This site on DNA protection during starvation protein 2, a bacterial protein, asks a binder to handle mixed chemistry. Its helices set arginines close to acidic side chains and small hydrophobic patches, while a neighbouring loop exposes backbone, so a charge that suits one spot may be repelled at the next.

Target sequence: MSKANTKEVLQDFGSLTDVRIGLSTETRAHSVRALNRLLAHTMAIRDAYKKAHWQVSGATFHQLHLLFDQHYNEQVAIMDTIAERVQTLGGVTFALAQDVVEESTISRNAPRGRETAAAQLSGLLDAHETILIEARPLARAAADNGDDGTNDLIISQVVRSNELHSWFIGEHLAAQTQAAR

Starting antibody Fv: VH: EVQLVESGGDLVKPGGSLKLSCAASGFTFSEADMSWVRQTPDKRLEWVATIRFVRNETYYPDTVKGRFTISRDNAKNTLYLQMSSLKSEDTAMYYCTRDLEFNITINDPGGYWGQGTSVTVSS VL: NIMMTQSPSSLAVSAGEKVTMNCKSSQSLYSSLDQQNDLAWYQQKPGQSPKLLIYWASFRASGVPDRFTGSGSGTDFTLTISSVQTEDLAVYYCHQYLPGSPQTFGGGTKLEIK

Computed backbone of the complex, before any changes:
């Protein structure tokens, strides 16, 4: 924070404050980057679920309407967990829609129109896969850098929850394909 | 130890085609973002293509878009650059690189370059 | 494209002297994705490929001597060699790697040892 700037800002976005948790500034900078990337993806898939919840139609409307909102709420919880770890490490989280657009290909690749249920399921599954593919090497990097707490968070909260969501979405996609025959 | 070994550079005529390869070892290739960067005879560096490990998304500058195609084979730990409609300004040393953008660790931040393979485009 | 301008284009110093070279970008290199300035410095010795010295403007790559220091933010960046050694004869390149932008390099600064 600079006295020459009269903006009531306690900590500039992208800076780290010293925190007494036994991790170096270098380690915390690497973990904050990894977490903010996963945070942006989580915000993007969260919104994709709410869009799907609003727009779903067809024979499985009621089941998918409820499932999509359940997954939305679980992604909100994951989002909060990631964001609080960034703050615990002395960083500043993403919070603005423009940051999500810049950061997440999930946000940039999302279609704007109303889709069939099968297309919604396929897009959500692709988004989960993107998160999972990125999360695993980011978790390993956190451990390699000496931040086991961030590794554990990514594995237990991000990876396992998104794997479970992928299973449920995948089973519904298979059912949609079978029903269309 | 990270090793990147490029091959396939040659002398070709304008309008010709050439495929470059890069054999990678010493890191988890399937989890790395990879690029091609060329160094022209005047020693300037120019990025020419990137392929991300996540869903194999590709990116190109306008100077080569539509003419160059980057690809990868994770089973063989190999990066490729297919070049077509070659021009004299494509003459350069072509380097395979492991990017900094994603998998940064303190002991292995990326930013590794191979030795390069020479491409000359002339009549 | 983000233009990268290095200065000086060349310089010659005696071993043991301090060297400072500059890199300016046409846009801020701060990445909200990385929460860092996505600026790297590379050393290219004669006949060799570039070797990473600095990433995120100021983070020294593993194995790089302490005499190499990166600094700066936004659009203005500096590589400093605190006590030049004879083996530091090279061309030094700055590199921006902002996500979503074409990567670009500076024109290089050639360092010669008298």
């Amino acid at each position: 924070m600079s006295k020459a700037n009269t903006k009531e800002v306690l900590q500039d976005f992208g800076s780290l404050t010293d925190v007494r948790i036994g991790l170096s500034t270098e380690t915390r900078a690497h973990s904050v980057r990894a977490l903010n990337r996963l945070l942006a993806h989580t915000m993007a898939i969260r919104d994709a679920y709410k869009k799907a919840h609003w727009q779903v139609s067809g024979a499985t409307f009621h089941q998918l309407h409820l499932l999509f909102d359940q997954h939305y709420n679980e992604q909100v919880a994951i989002m909060d967990t990631i964001a609080e770890r960034v703050q615990t490490l002395g960083g500043v989280t993403f919070a603005l829609a423009q940051d999500v657009v810049e950061e997440s290909t999930i946000s940039r690749n999302a279609p704007r129109g109303r889709e069939t249920a099968a297309a919604q399921l396929s897009g959500l599954l692709d988004a989960h896969e993107t998160i999972l593919i990125e999360a695993r090497p980011l978790a390993r990097a956190a451990a390699d850098n000496g931040d086991d707490g961030t590794n554990d968070l990514i594995i237990s909260q991000v990876v396992r929850s998104n794997e479970l969501h992928s299973w449920f979405i995948g089973e519904h996609l298979a059912a949609q394909t079978q029903a269309a025959r | 130890e990270v090793q990147l070994v490029e091959s396939g550079g040659d002398l070709v005529k304008p309008g010709g085609s050439l495929k470059l390869s890069c054999a990678a070892s010493g890191f988890t290739f399937s989890e790395a973002d990879m690029s091609w960067v060329r160094q022209t005879p005047d020693k300037r560096l120019e990025w020419v293509a990137t392929i991300r490990f996540v869903r194999n998304e590709t990116y190109y500058p306008d100077t080569v878009k539509g003419r160059f195609t980057i690809s990868r084979d994770n089973a063989k730990n190999t990066l490729y650059l297919q070049m077509s409609s070659l021009k004299s300004e494509d003459t350069a040393m072509y380097y395979c690189t492991r990017d900094l953008e994603f998998n940064i660790t303190i002991n292995d931040p990326g930013g590794y370059w191979g030795q390069g393979t020479s491409v000359t485009v002339s009549s | 494209n983000i233009m990268m301008t290095q200065s000086p284009s060349s310089l010659a110093v005696s071993a043991g002297e301090k060297v400072t070279m500059n890199c300016k970008s046409s846009q801020s290199l701060y990445s909200s994705l990385d929460q860092q300035n996505d600026l790297a410095w590379y050393q290219q010795k004669p006949g060799q490929s570039p070797k990473l010295l600095i990433y995120w403007a100021s983070f020294r790559a593993s194995g790089v001597p302490d005499r190499f220091t990166g600094s700066g933010s936004g659009t203005d960046f500096t590589l400093t060699i605190s006590s030049v050694q004879t083996e530091d004869l090279a061309v030094y390149y700055c590199h921006q790697y902002l996500p979503g932008s074409p990567q670009t390099f500076g024109g290089g600064t050639k360092l010669e040892i008298k």

All structures and outcomes here are computed, and none has experimental confirmation. Binder residues carry HC (heavy chain) or LC (light chain) and are numbered sequentially along each chain; unprefixed residues are the target's. Each mutant is built on and compared with the current lead, initially the starting Fv.

HC Glu31Arg with LC Leu33Tyr, predicted binding outlook: strongly negative. In CDR-H1, HC Glu31 packs on Pro137 and forms a salt bridge with Arg140, while LC Leu33 in CDR-L1 rests against Glu103. The mutant cannot be placed reliably, so its contacts are unknown. Repulsion from Arg140 is plausible, but the bulkier tyrosine could also be responsible.

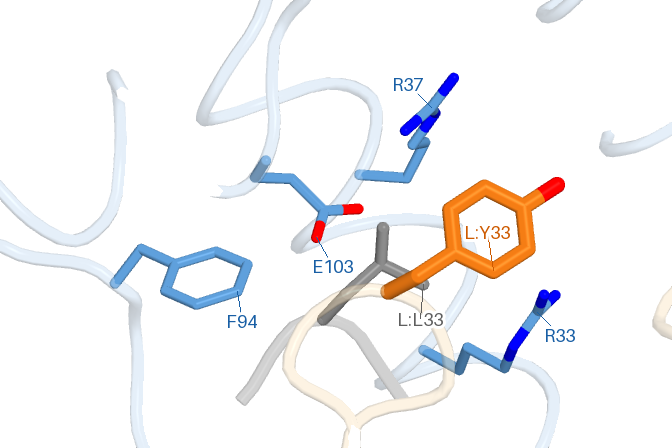
LC Leu33Tyr near Arg33, Arg37, Phe94 and Glu103, with the old side chain gray, the new one orange and target residues blue. These views use one predicted model apiece and draw its polar contacts as dashes; some don't hold up in repeat predictions, and the text doesn't count them.

For LC Asp34Gly, the predicted call is enhanced binding, and it becomes the current lead. The CDR-L1 aspartate forms a salt bridge with Arg33, whereas glycine only grazes Phe13, Gly14 and Arg33. LC Asp38 takes over the bridge, and HC Glu101 and HC Phe102 lose their backbone hydrogen bonds to Arg33. Glycine may let the loop settle while another acid serves the arginine.

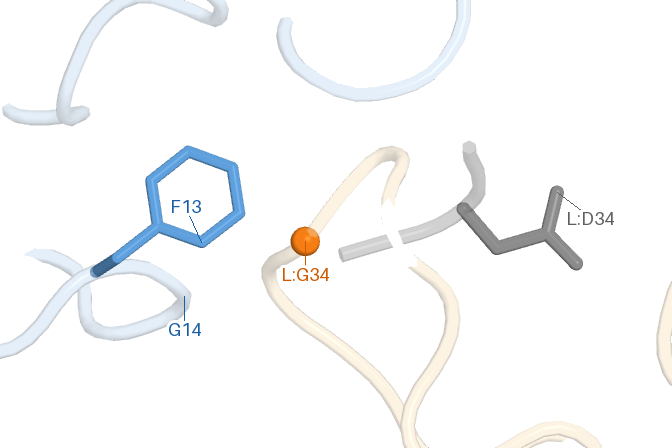
LC Asp34Gly near Phe13 and Gly14, with the old binder laid onto the new pose.

The LC Tyr30Phe mutant is predicted to keep about the same affinity, leaving the lead unchanged. This CDR-L1 tyrosine packs on Phe13 and hydrogen-bonds to the backbone of Phe13 and Gly14. Phenylalanine loses those bonds but packs on both residues, suggesting that the hydroxyl is dispensable.

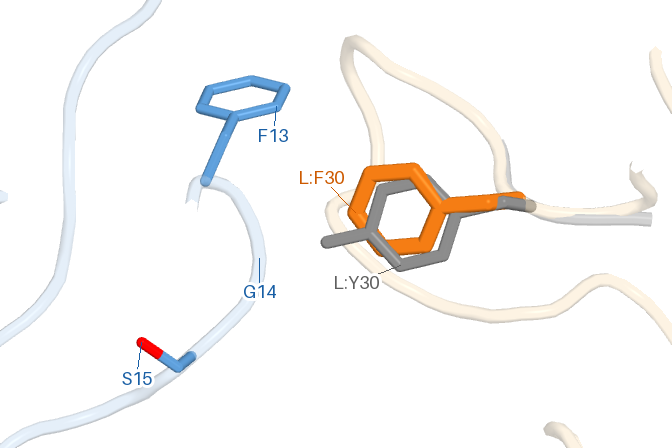
LC Tyr30Phe beside Phe13, Gly14 and Ser15.

HC Phe102Leu with LC Pro99Arg, binding outlook: likely positive, and both mutations are carried forward. In CDR-H3, the phenylalanine lies against Arg37, Glu134, Pro137 and Leu138; the smaller leucine lies against Arg33 and Arg37. In CDR-L3, a proline that skims Glu103 gives way to an arginine that packs on Arg37 despite their like charges. These contacts do not readily explain the gain, and neither mutation can be credited alone.

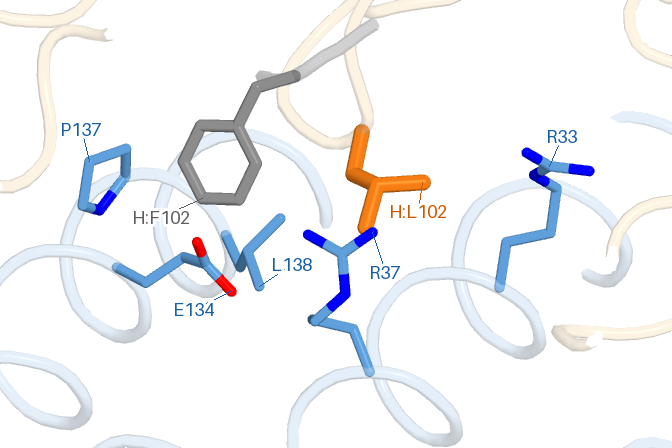
HC Phe102Leu among Arg33, Arg37, Glu134, Pro137 and Leu138.

For HC Val54Phe with LC Ser32Pro, the predicted call is reduced binding. The CDR-H2 valine touches Thr130, Ile133 and Glu134; phenylalanine drops Glu134, and neighbouring HC Arg55 loses its salt bridge to Asp126. LC Ser32 in CDR-L1 lies against Asp99 and hydrogen-bonds to Glu102 and Glu103. Proline has no donor and makes only glancing contact. Either loop could account for the loss.

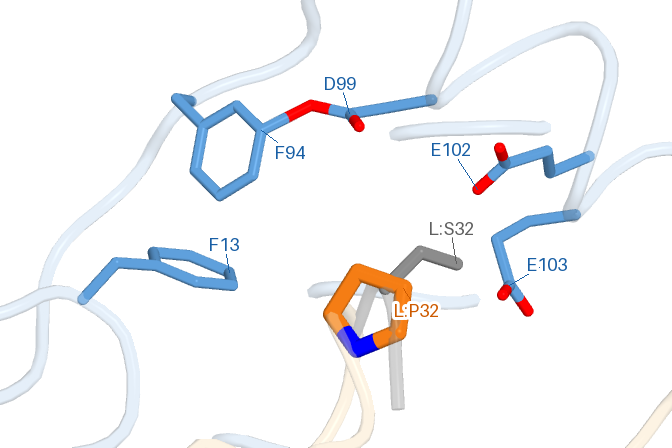
LC Ser32Pro near Phe13, Phe94, Asp99, Glu102 and Glu103.

The mutant combining LC Asp38Gln and LC Arg99Gln is predicted to lose affinity. LC Gln38 only brushes Arg33, where the aspartate makes a salt bridge. LC Gln99 replaces the like-charge contact at Arg37 with a hydrogen bond, and HC Arg52 gains a bridge to Glu134. The missing Arg33 bridge may outweigh these gains, though the two mutations are not separated.

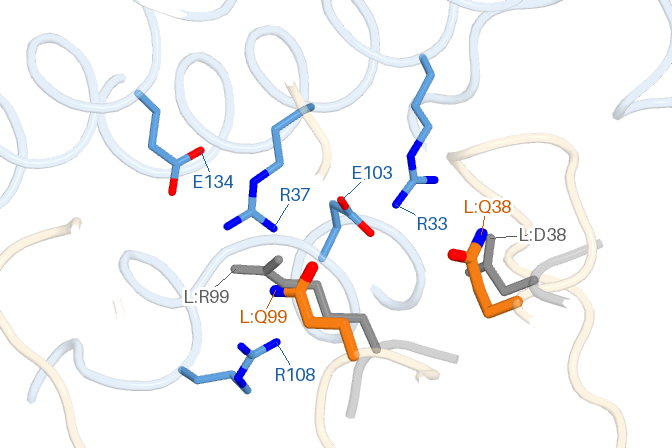
LC Arg99Gln and LC Asp38Gln with Arg33, Arg37, Glu103, Arg108 and Glu134.

HC Glu31Asp, binding outlook: likely neutral, so the lead stands. The shorter acid still packs on Pro137 and pairs with Arg140. The position appears to accept either length while the negative charge remains.

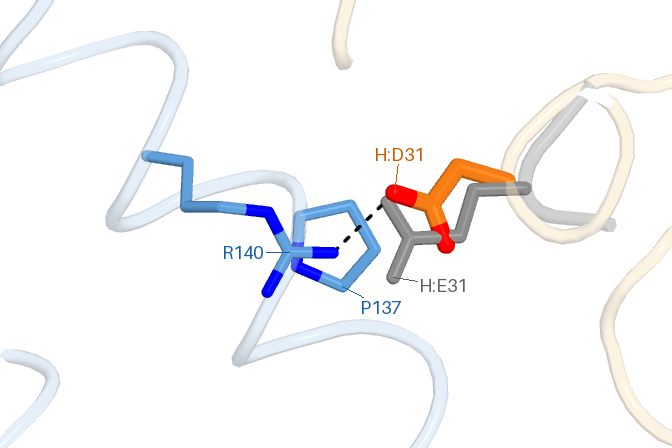
HC Glu31Asp beside Pro137 and Arg140.

For HC Ile106Pro with LC Gln35Gly, the predicted call is little change, and neither is kept. The CDR-H3 isoleucine packs on Glu26 and Asn145 and makes a backbone hydrogen bond to the latter; proline merely grazes Asp144 and Asn145. In CDR-L1, glycine trades glutamine's packing on Gly14 and Leu16 for a backbone-to-backbone hydrogen bond with Gly14. Both changes may be mild, or they may cancel.

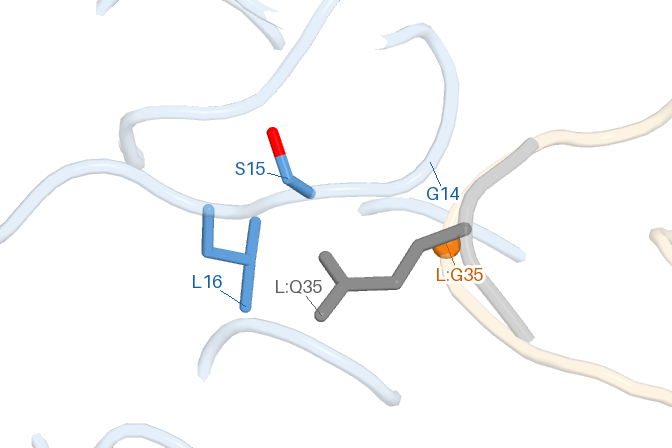
LC Gln35Gly beside Gly14, Ser15 and Leu16.

The LC Gly34Phe mutant is expected to lose affinity. Glycine sits lightly by Phe13 and Gly14, whereas the ring packs on Arg33, Asn36, Arg37 and Glu103. LC Tyr30 regains hydrogen bonds to the target loop, but LC Ser32 loses its bond to Glu103. More contact is not necessarily better: as with aspartate, a side chain here may keep CDR-L1 from its best fit.

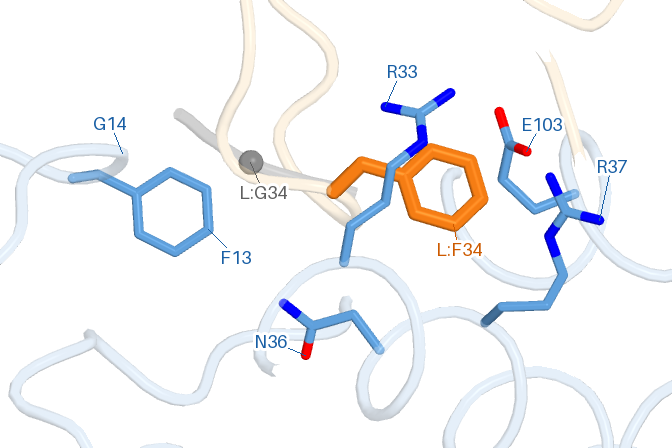
LC Gly34Phe with Phe13, Gly14, Arg33, Asn36, Arg37 and Glu103.

LC Ser32Arg with LC Asp38Glu, binding outlook: likely negative. The arginine replaces serine's hydrogen bonds to Glu102 and Glu103 with salt bridges to Asp99 and Glu102, and it packs on Phe13. The glutamate keeps the bridge to Arg33. The charges are well matched, so the contacts leave the loss unexplained; one or both side chains may simply be too long.

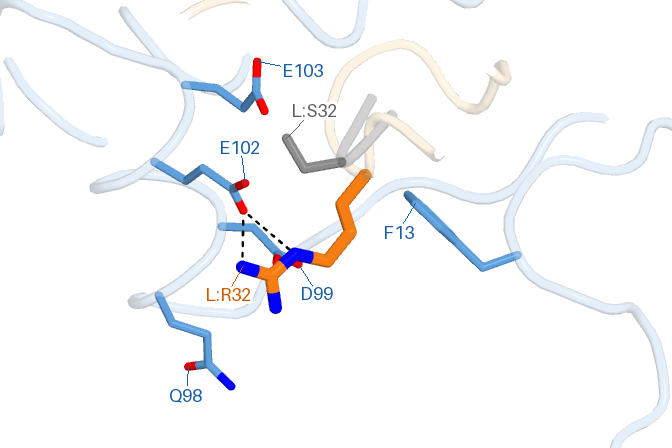
LC Ser32Arg near Phe13, Gln98, Asp99, Glu102 and Glu103.

For LC Ser31Asp, the predicted call is weaker binding. This CDR-L1 serine only skims Phe13, Arg33 and Glu103. Aspartate adds a salt bridge to Arg33, while LC Arg99 stops packing on Arg37. With LC Asp38 already paired to Arg33 and Glu103 nearby, a second acid may cost more in desolvation and repulsion than it returns.

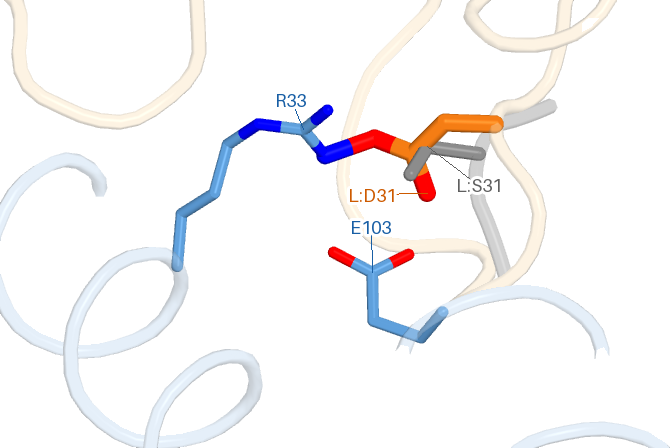
LC Ser31Asp near Arg33 and Glu103.

The mutant pairing HC Leu102Tyr with LC Gly34Ser is predicted to lose affinity. The tyrosine packs on and hydrogen-bonds to Arg37 but gives up leucine's contact with Arg33. The serine now touches Arg33, and both the LC Asp38 salt bridge and the LC Ser32 bond to Glu103 disappear. Disruption around Arg33 is a reasonable inference, though either mutation could cause it.

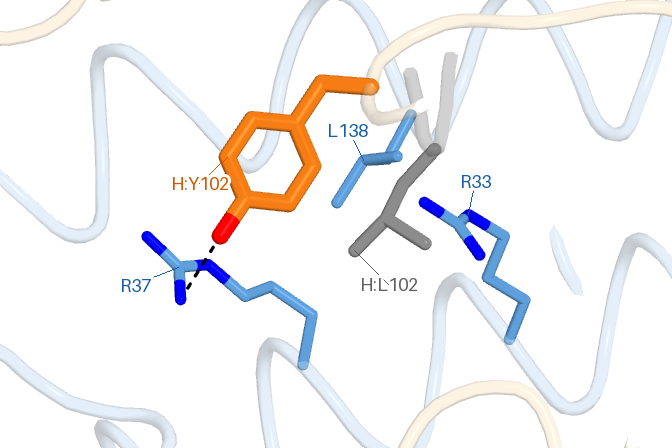
HC Leu102Tyr with Arg33, Arg37 and Leu138.

LC Gly34Val with LC Asp38Tyr, predicted binding outlook: strongly negative. Valine presses on Arg33, which glycine leaves free, and tyrosine makes no lasting target contact in place of the salt bridge. The pose shifts, with HC Leu102 leaving Arg37 and HC Ile106 losing its backbone bond to Asn145. Crowding Arg33 while removing its counter-charge may unseat both chains.

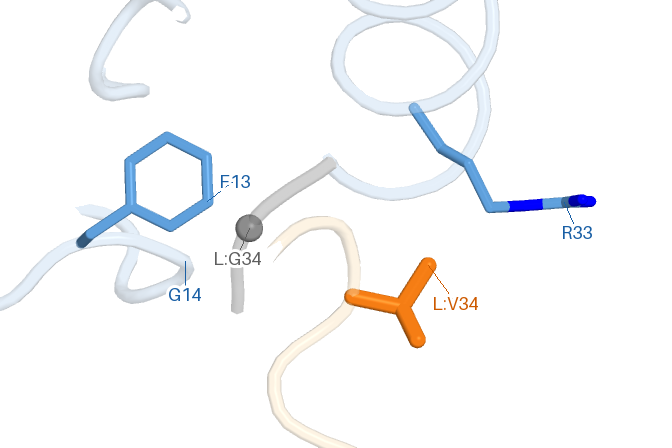
LC Gly34Val near Phe13, Gly14 and Arg33.

For LC Trp56Met, the predicted call is essentially unchanged binding, and the lead stays. The CDR-L2 tryptophan covers Ala29, His30 and Arg33, and methionine retains the last two. HC Arg55 and LC Tyr55 pick up hydrogen bonds, while HC Val54 and LC Arg99 shed some packing. A flexible hydrophobic side chain seems able to stand in for the ring.

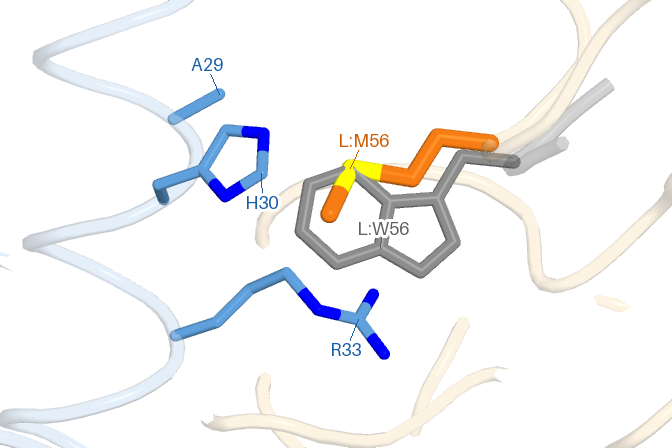
LC Trp56Met against Ala29, His30 and Arg33.

The mutant carrying HC Glu101Phe and HC Thr105Ser is predicted to gain affinity and becomes the current lead. Both sit in CDR-H3. The glutamate has no consistent target contact, and phenylalanine only brushes Arg33 and Arg37. Serine exchanges threonine's packing on Ala141 for light contact with His30, Ala141 and Asn145. The benefit may be indirect, since CDR-H2 engages further: HC Arg52 bridges to Glu134, HC Phe53 packs on Glu134, and HC Arg55 packs on Thr130. Which mutation matters is unresolved.

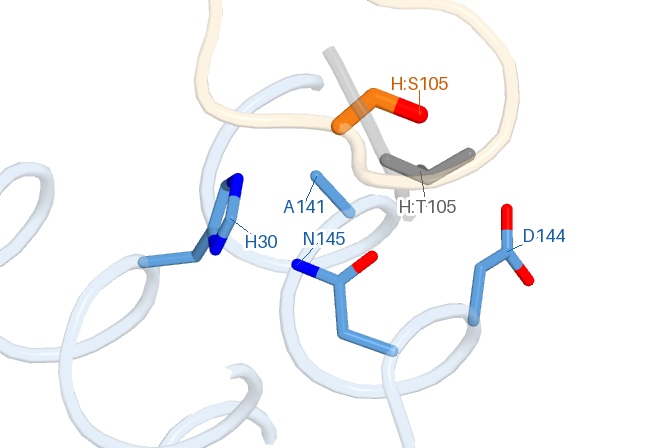
HC Thr105Ser near His30, Ala141, Asp144 and Asn145.

HC Phe53Ala, binding outlook: likely negative. The CDR-H2 ring lies across Ile133, Glu134 and Pro137, and alanine holds none of these contacts. HC Arg55 also leaves Thr130, HC Glu57 loses its hydrogen bond to Thr105, and HC Asn103 loses its bond to Arg33. The ring probably covers the hydrophobic patch and steadies the surrounding loops.

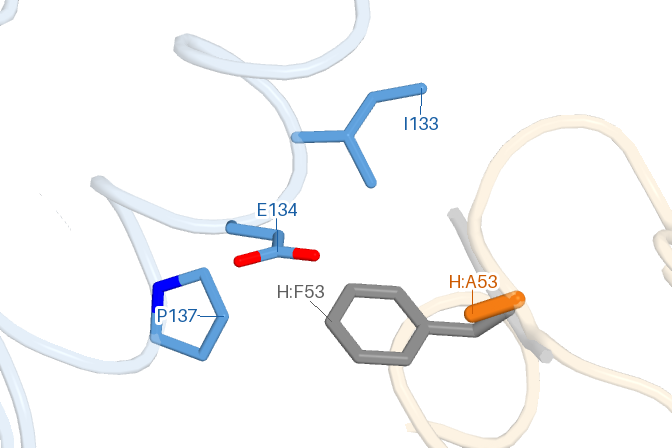
HC Phe53Ala beside Ile133, Glu134 and Pro137.

The best design overall carries HC Glu101Phe, HC Phe102Leu, HC Thr105Ser, LC Asp34Gly and LC Pro99Arg. It is predicted to bind far better than the starting Fv, with a confidently modelled interface.

Final sequence: VH: EVQLVESGGDLVKPGGSLKLSCAASGFTFSEADMSWVRQTPDKRLEWVATIRFVRNETYYPDTVKGRFTISRDNAKNTLYLQMSSLKSEDTAMYYCTRDLFLNISINDPGGYWGQGTSVTVSS VL: NIMMTQSPSSLAVSAGEKVTMNCKSSQSLYSSLGQQNDLAWYQQKPGQSPKLLIYWASFRASGVPDRFTGSGSGTDFTLTISSVQTEDLAVYYCHQYLRGSPQTFGGGTKLEIK

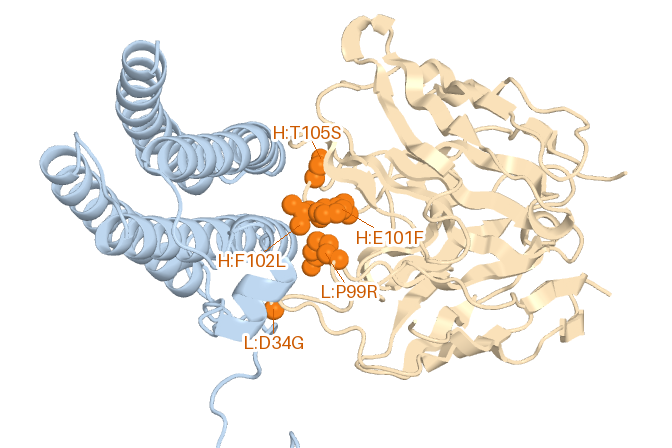
The whole final complex, with the target pale blue, the binder pale orange and side chains that differ from the start as orange spheres.

The predictions favor a binder that surrounds Arg33 without crowding it. LC Asp38 supplies the counter-charge, HC Leu102 and HC Asn103 supply hydrogen bonds, and LC Trp56 packs alongside, where methionine also serves. Glycine is preferred at LC 34, where it ends up hydrogen-bonded to the Gly14 backbone. Serine is the best-supported choice at LC 32, facing Glu102 and Glu103, and LC Arg99 also pairs with Glu103 in the final model.

Across the rest of the site, the models favor a large hydrophobic side chain at HC 53 over Ile133 and Pro137, and either acid at HC 31 for Arg140. HC Arg52 and HC Arg55 match Glu134, Asp126 and Glu129, while HC Ile104 covers Ala34, Leu138 and Ala141.

The predictions argue against adding a side chain at LC 34, placing an extra acid at LC 31, or trimming HC Phe53 to alanine. Replacing LC Ser32 or LC Asp38, or reversing the charge at HC 31, also looks risky, although that evidence comes only from paired mutations.